The target was a bacterial PIN domain-containing protein.

Target sequence: MANELEELEFKAKYIFDTSSILSQKGTEPHRRTVYKKLWENIDDLIKNKEIVTCSEIKDEIKDEEIKKWLEINQCIVLDIDDVVQKNVVKVVTTAPKLIDFKQTKSSGDAFLIATAMEYNLIVVTEENRDSAKKIPQVCKQLNVRCTNLLGLCEMEKWEF

Starting minibinder sequence: GARQLVEDYVELLRDLAVKFPFAKPDAERAIGIIRGLTVEEEISYHFFQFFIAFKKEDRRRRQ

In silico complex, binder last:
Amino acid sequence: MANELEELEFKAKYIFDTSSILSQKGTEPHRRTVYKKLWENIDDLIKNKEIVTCSEIKDEIKDEEIKKWLEINQCIVLDIDDVVQKNVVKVVTTAPKLIDFKQTKSSGDAFLIATAMEYNLIVVTEENRDSAKKIPQVCKQLNVRCTNLLGLCEMEKWEF
Amino acid sequence: GARQLVEDYVELLRDLAVKFPFAKPDAERAIGIIRGLTVEEEISYHFFQFFIAFKKEDRRRRQ
């Protein structure tokens, strides 16, 4: 039994933020009802442990159907360890506007990027790429790879 | 600057101590530490040391 656990490799490639997780909802441009095959492929990557999220992003999810979707697909939720703690300080020092200090429950972006730094994950977000306050430009400043759902399709070479 | 960062963190720590009584002793300790600091990275390190512990304990209490 111990050898089986030691042989299990961490194979995560991508970490999803709140916006990417919620982008399947019926009000979204990439909603599952229109892009069924896209979301089936995403479901498969989650089940295969290639797409993960982190504890602070999961805590931001209030939609009960989306919470159930994360559970059904057994999405890995990475917790905060000592390395993530050190990385979040670097993130906030580099990009202090990423955190709204008045909203403690809105700290997920900093922890997401900090987690991606530890595990060398590609951040997947639908946030605006042109805003210095948002995940894409902060990732660029920190040399963290960042893409969106279209970029994910390109990296995985999905054709629909 | 650093003074404004300390003020922002102290305000948040005080709000957390009121809203979450279990966190008050650690929040007050963190306030005492960061008020003596002038380097932004050190101020943020001590704030997040408290904040991460707070989030883990809050999550444990909700289970």
């Amino acid at each position: 039994m111990a050898n089986e656990l030691e042989e299990l490799e961490f194979k995560a490639k991508y970490i999803f933020d709140t916006s990417s997780i919620l982008s399947q909802k019926g009000t979204e441009p990439h909603r599952r009802t229109v892009y069924k095959k896209l979301w089936e492929n995403i479901d498969d990557l989650i089940k295969n442990k290639e797409i993960v999220t982190c504890s602070e992003i999961k805590d931001e999810i209030k939609d009960e159907e989306i919470k159930k979707w994360l559970e059904i697909n057994q999405c890995i939720v990475l917790d905060i360890d000592d390395v993530v703690q050190k990385n979040v300080v670097k993130v906030v020092t580099t990009a202090p506007k990423l955190i709204d200090f008045k909203q403690t429950k809105s700290s997920g972006d900093a922890f997401l990027i900090a987690t991606a730094m530890e595990y060398n994950l590609i951040v997947v977000t639908e946030e605006n790429r042109d805003s210095a306050k948002k995940i894409p430009q902060v990732c660029k400043q920190l040399n963290v790879r960042c893409t969106n759902l279209l970029g994910l399709c390109e990296m995985e070479k999905w054709e629909f | 600057g650093a003074r404004q960062l300390v003020e922002d963190y102290v305000e948040l720590l005080r709000d957390l101590a009121v809203k979450f009584p279990f966190a008050k002793p650690d929040a007050e300790r963190a306030i005492g530490i960061i008020r003596g600091l002038t380097v932004e990275e050190e101020i943020s390190y001590h704030f997040f040391q408290f904040f991460i512990a707070f989030k883990k304990e809050d999550r444990r209490r909700r289970q």

All structures were computed, and every binding outcome was inferred from them rather than measured.

The first mutant changed binder Leu16 to Thr in helix 1, where the leucine only grazed target Thr104. It was predicted to bind worse, so the starting design remained the parent sequence. The mutant could not be placed reliably on the target, and so faint an original contact did not explain the loss.

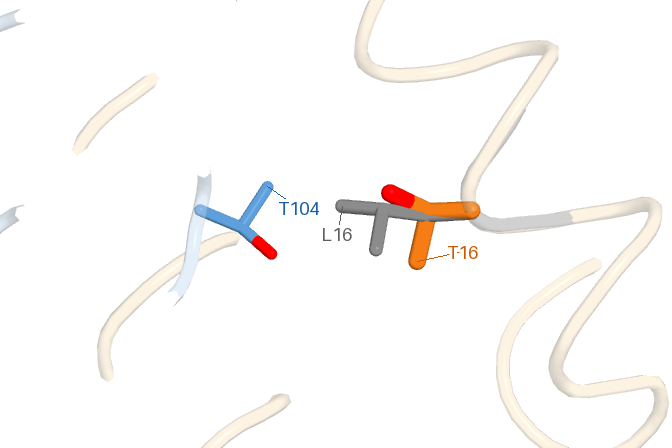
Leu16 to Thr is overlaid on the parent's pose near target Thr104, with the old side chain in gray, the new one in orange and the target in blue. In every panel, a dashed line is a polar contact in that particular model; a bond that most other predictions lack is treated as absent in the text.

In helix 3, Phe51 to Asn replaced a ring that rested against target Ser107 and Phe111. Predicted binding was reduced, and again no dependable placement emerged. A small polar amide was probably a poor substitute for a hydrophobic group beside the target's phenylalanine.

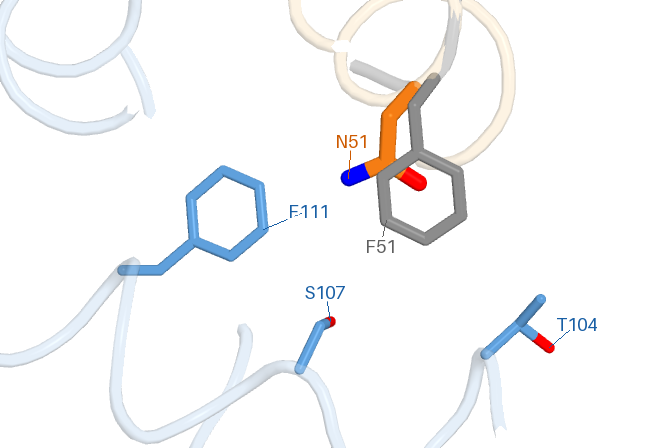
Phe51 to Asn is overlaid on the parent's pose, with target Thr104, Ser107 and Phe111.

One turn earlier, Phe48 to Val altered a binder residue that touched target Val88, Val89, Val92, Ile99 and Phe111. Predicted affinity was far higher, and this mutant became the parent sequence. The valine reached only Val88 and Val89, but the whole binder shifted. Its Leu5 now met target Pro96, its Asp8 formed a salt bridge with target Lys97, and its Tyr9 hydrogen-bonded to the backbone of target Val92, while its Ile52 left target Ile80. The bulky ring had probably kept helix 1 from settling against the target.

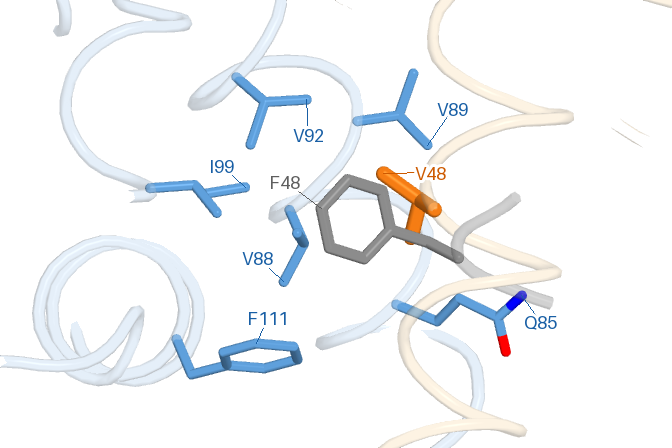
Phe48 to Val is shown among target Gln85, Val88, Val89, Val92, Ile99 and Phe111.

Asp15 to Leu, in helix 1, replaced an acid that formed a salt bridge with target Lys102. Predicted binding was essentially unchanged, and the parent sequence was kept. The leucine lay against the same lysine, suggesting that the charge pair mattered little or that nonpolar contact made up for it.

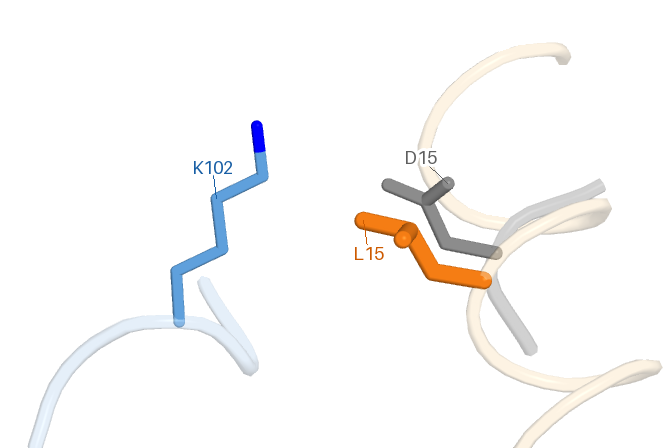
Asp15 to Leu is shown beside target Lys102.

Near the start of helix 1, Leu5 to Lys changed a side chain nestled against target Thr93 and Pro96. The result was a large predicted loss. The lysine hydrogen-bonded to the backbone of Thr93, and helix 3 gained contacts with target Val92 and Gln85, but the binder's Asp8 salt bridge and Tyr9 hydrogen bond disappeared. A charged, flexible side chain probably anchored this end of the helix less well than leucine did against the nonpolar proline ring.

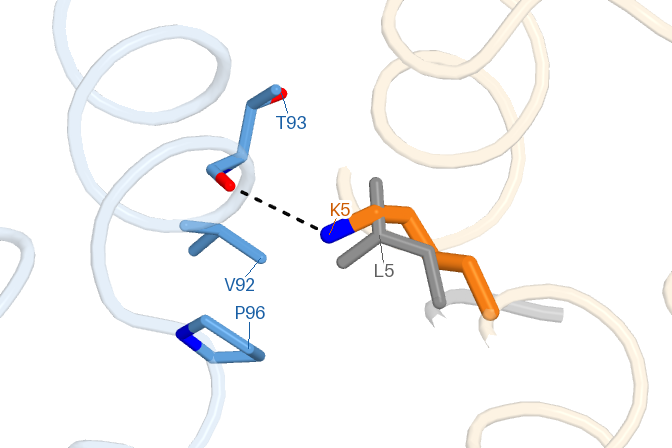
Leu5 to Lys is shown with target Val92, Thr93 and Pro96.

Phe47 to Val shortened a helix 3 residue that leaned on target Ile99. This mutation was predicted to impair binding. The valine made no lasting target contact, and binder Asp8 lost its salt bridge, although binder Gln49 gained a hydrogen bond to target Gln85. Unlike its neighbor at position 48, this ring apparently supplied useful reach.

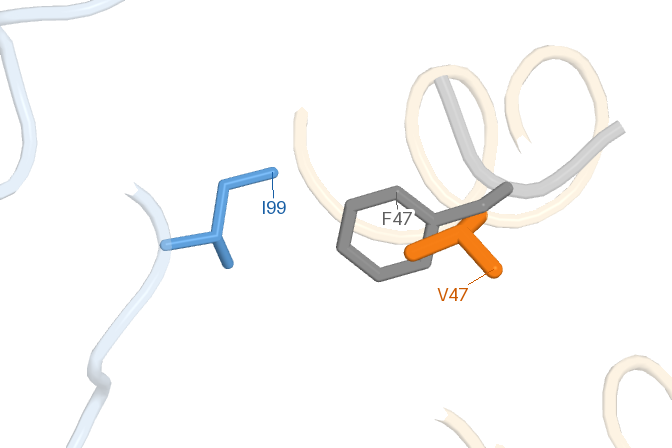
Phe47 to Val is shown next to target Ile99.

Also in helix 3, Ser44 to Gly removed a side chain that hydrogen-bonded to target Thr93. The mutant was predicted to bind far worse. Glycine merely brushed target Val89 and Thr93, and a new bond from binder Tyr9 to the Thr93 backbone did not compensate. The missing hydroxyl was a likely cause, perhaps along with glycine's tendency to loosen helices.

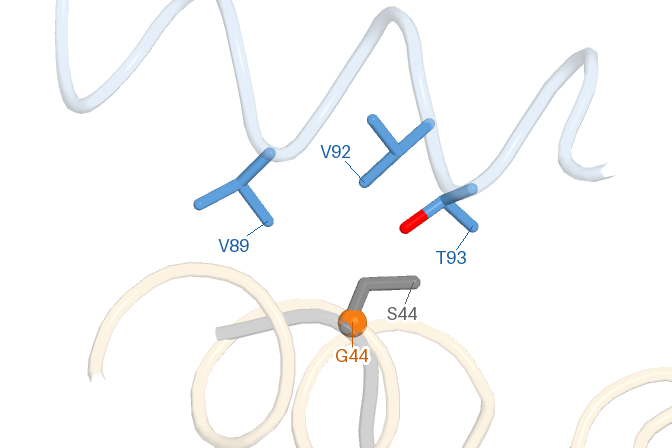
Ser44 to Gly is shown with target Val89, Val92 and Thr93.

Leu16 to Tyr enlarged a helix 1 residue that, in the current parent sequence, contacted target Phe101. Predicted affinity was lower. The tyrosine hydrogen-bonded to the Phe101 backbone and touched target Thr104, while binder Phe47 reached Phe101 and binder Lys55 paired with target Asp59. However, the binder's Asp8 salt bridge, Tyr9 hydrogen bond and Phe51 contact with target Ile99 were lost. Accommodating the ring seemed to cost more elsewhere than it gained locally.

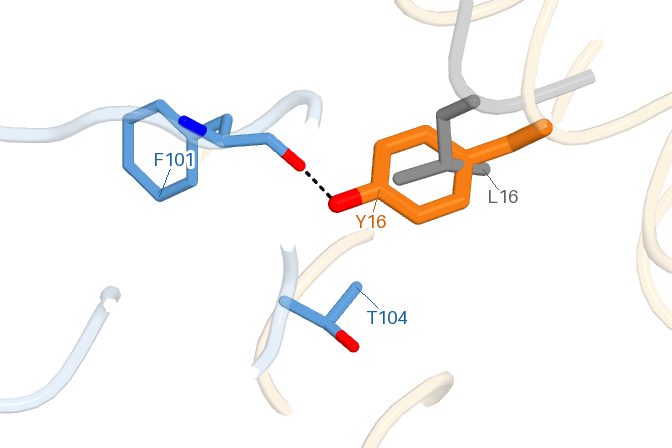
Leu16 to Tyr is shown beside target Phe101 and Thr104.

Phe51 to Leu exchanged the helix 3 ring that now touched target Ile99, Phe101, Ser107 and Phe111. It was predicted to improve binding and joined Val48 in the parent sequence. Leucine retained all of those partners except Ile99, and binder Gln49 gained a hydrogen bond to target Gln85. Taken with the asparagine mutant, this suggested that the site favored a hydrophobic side chain somewhat smaller than an aromatic one.

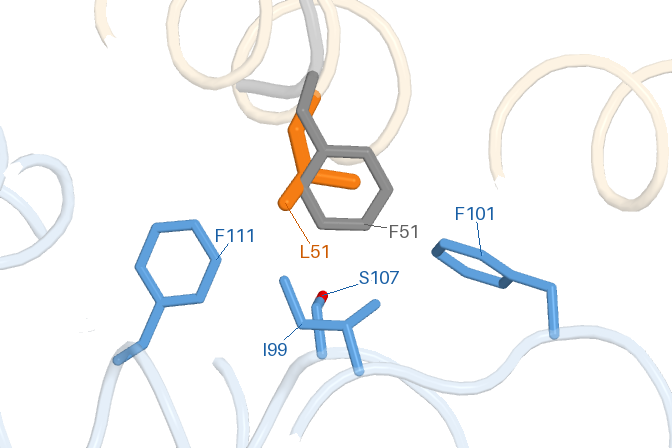
Phe51 to Leu is shown among target Ile99, Phe101, Ser107 and Phe111.

In helix 2, Ile34 to Leu altered a residue with no persistent target contact. Predicted affinity stayed about level, and the mutation was not carried forward. Leucine also stayed clear of the target, although binder Tyr9 gained contact with target Val92. A conservative swap away from the interface presumably disturbed little.

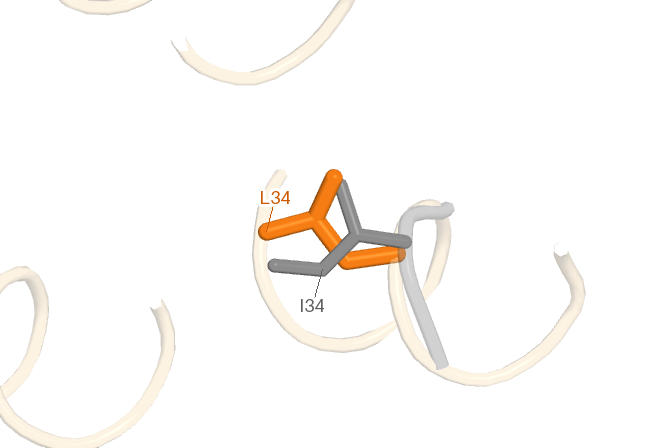
Ile34 to Leu is shown with no target residue near enough to draw.

Leu5 to Pro replaced the helix 1 leucine lying against target Thr93 and Pro96. Predicted binding was greatly reduced. Proline had no stable hold on the target, binder Asp8 parted from Pro96, and binder Gln49 lost its hydrogen bond, despite new contacts elsewhere with target Val92 and Thr93. As with lysine, losing the leucine's packing probably mattered, and proline, which lacks a backbone amide hydrogen, may also have distorted the helix.

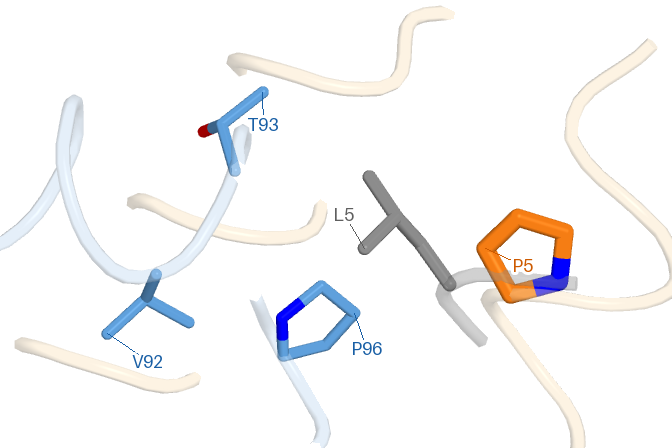
Leu5 to Pro is shown with target Val92, Thr93 and Pro96.

Val48 to Met lengthened the helix 3 side chain seated on target Val88 and Val89. Predicted affinity was much lower. Methionine additionally reached target Val92 and Phe111, as phenylalanine had, but binder Leu51 lost contact with Phe111 and binder Asp15 with target Lys102. Both larger residues at position 48 thus touched more of the target yet fared worse than valine, probably because their bulk interfered with the fit of other residues.

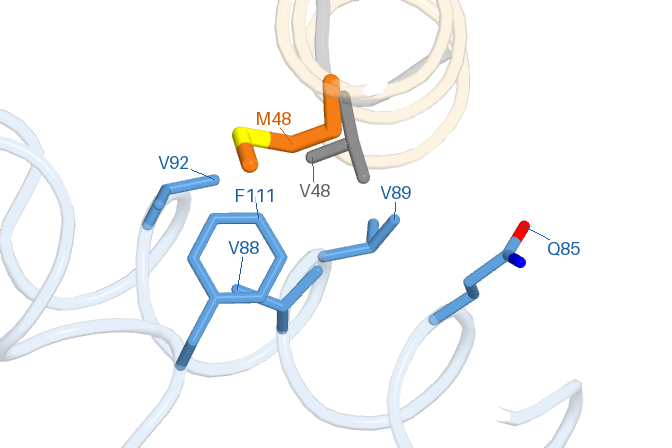
Val48 to Met is shown among target Gln85, Val88, Val89, Val92 and Phe111.

Ser44 to Val put a branched, nonpolar group in place of the binder hydroxyl bonded to target Thr93. A large predicted loss followed. Valine pressed against target Val89, Val92 and Thr93 without the hydrogen bond, while binder Leu5 lost contact with Thr93, and both it and binder Asp8 left target Pro96. The added bulk may have lifted the start of helix 1 away.

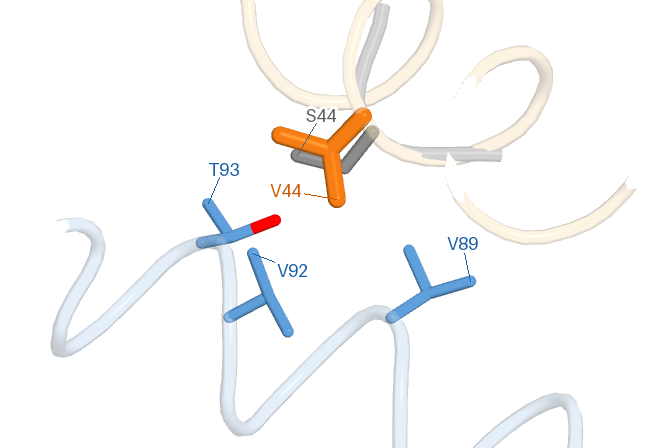
Ser44 to Val is shown with target Val89, Val92 and Thr93.

Toward the end of helix 3, Arg59 to Lys changed a residue that formed salt bridges with target Glu56 and Asp59. The mutant was predicted to bind about as well as the parent sequence, which was retained. Lysine lay against Asp59 and kept that salt bridge alone. The link to Glu56 appeared dispensable, perhaps because binder Lys55 also paired with that acid.

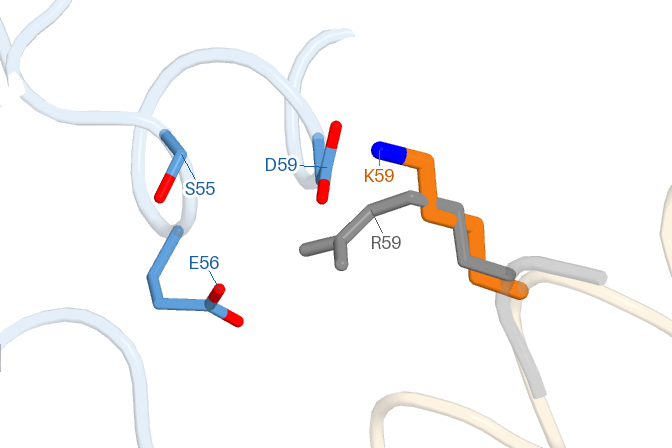
Arg59 to Lys is shown near target Ser55, Glu56 and Asp59.

Ser44 to Leu substituted a larger hydrophobic side chain for the binder serine that bonded to target Thr93. This was predicted to impair binding severely. The modelled complex was too uncertain for its contacts to be read. Together, the glycine, valine and leucine mutants suggested that this position needed a residue both small and able to hydrogen-bond through its side chain.

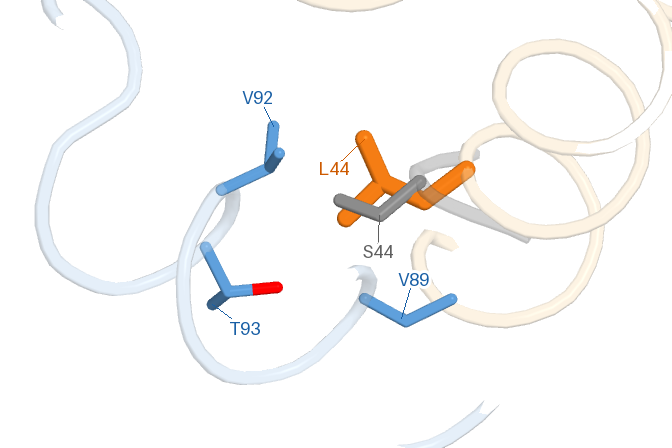
Ser44 to Leu is overlaid on the parent's pose, with target Val89, Val92 and Thr93.

Asp15 to Glu extended the helix 1 acid, which in this parent sequence rested against target Lys102. There was no clear predicted gain or loss, and aspartate stayed. Glutamate found no consistent partner, and binder Glu11 lost its salt bridge to Lys102. Like the leucine mutant, this implied that pairing with that lysine contributed little.

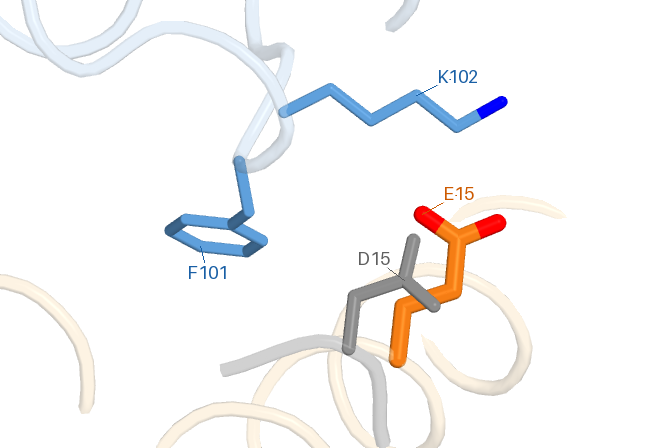
Asp15 to Glu is shown beside target Phe101 and Lys102.

Ile52 to Val trimmed a helix 3 residue in contact with target Gln85 and Phe111. Predicted binding was about the same, so the parent sequence kept isoleucine. Valine held both contacts, although binder Gln49 lost its hydrogen bond and binder Leu51 no longer touched target Phe101. The shorter branched side chain apparently covered the site adequately.

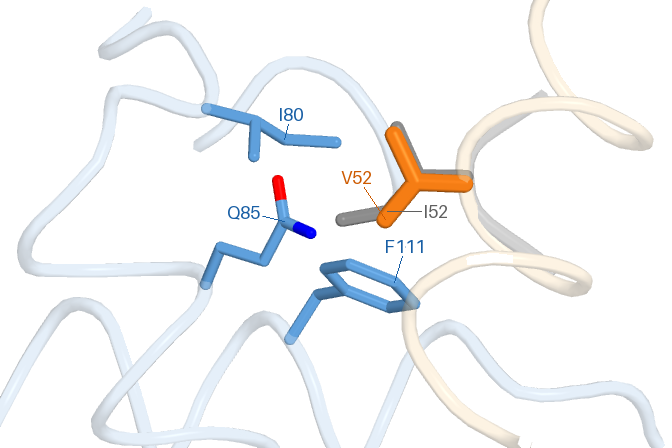
Ile52 to Val is shown with target Ile80, Gln85 and Phe111.

Arg59 to Ile removed the binder charge that paired with target Glu56 and Asp59. Predicted affinity was little changed, and the mutation was not adopted. Isoleucine touched Asp59 but could form neither salt bridge. Charge pairs often yield little net benefit when water competes for them, which may have been the case here.

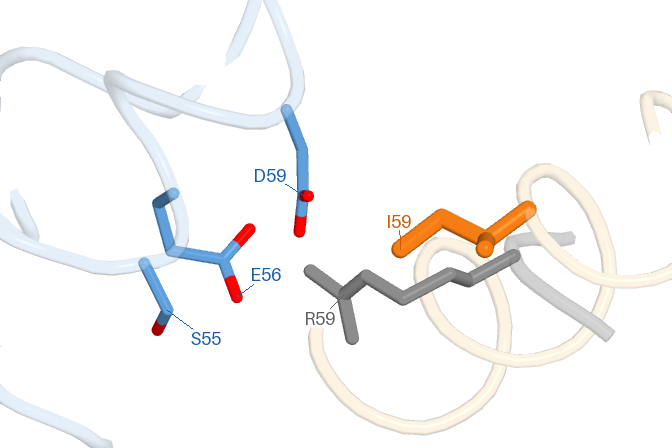
Arg59 to Ile is shown near target Ser55, Glu56 and Asp59.

Leu51 to Tyr placed an aromatic ring where the helix 3 leucine met target Phe101, Ser107 and Phe111. The mutant was predicted to bind much worse. Tyrosine touched target Ile99, Phe101 and Phe111 but not Ser107. Binder Asp8 also left target Pro96, binder Asp15 left target Lys102, and binder Gln49 lost its hydrogen bond. A larger side chain with a polar tip probably fitted poorly into this mostly hydrophobic site.

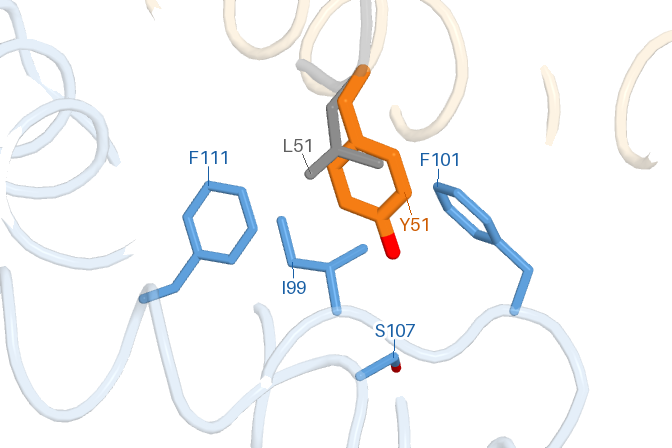
Leu51 to Tyr is shown among target Ile99, Phe101, Ser107 and Phe111.

The best design overall combined Phe48 to Val with Phe51 to Leu. It was predicted to bind far better than the starting design, with a confidently modelled interface.

Final sequence: GARQLVEDYVELLRDLAVKFPFAKPDAERAIGIIRGLTVEEEISYHFVQFLIAFKKEDRRRRQ

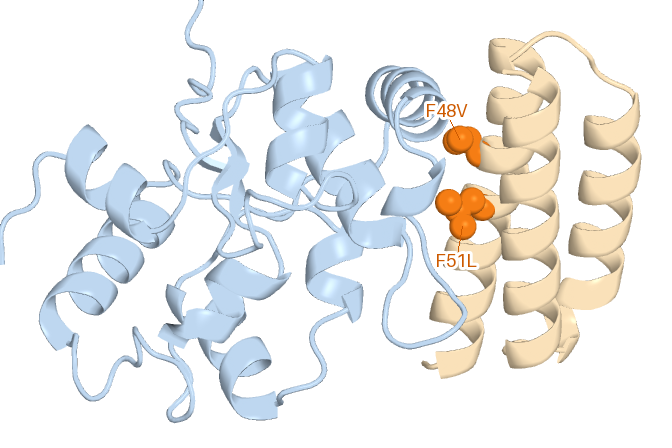
The final complex is shown with the target in pale blue, the binder in pale orange, and the side chains from Phe48 to Val and Phe51 to Leu as orange spheres.

The predictions favored a binder whose helix 3 met the target's hydrophobic surface with side chains of well-matched size. That meant a compact valine at position 48 against target Val88 and Val89, a leucine at 51 against target Phe101, Ser107 and Phe111, and a phenylalanine at 47 long enough to reach target Ile99. Position 44 did best with a small serine hydrogen-bonded to target Thr93, while 52 accepted isoleucine or valine. On helix 1, the predictions favored leucine at 5 against target Thr93 and Pro96, and at 16 against target Phe101. The bonds from binder Asp8 to target Lys97 and from binder Tyr9 to the backbone of target Val92 accompanied the largest predicted gain, though neither binder residue was itself mutated.

Predicted binding was largely indifferent to the mutations tried at binder positions 15, 34 and 59, even those that removed salt bridges. The changes to avoid were extra bulk at 48, polar or aromatic residues at 51, shortening at 47, glycine or hydrophobic residues at 44, lysine or proline at 5, and threonine or tyrosine at 16. Overall, the predictions favored side chains that let both helices sit against the target together over those that simply touched more of it themselves.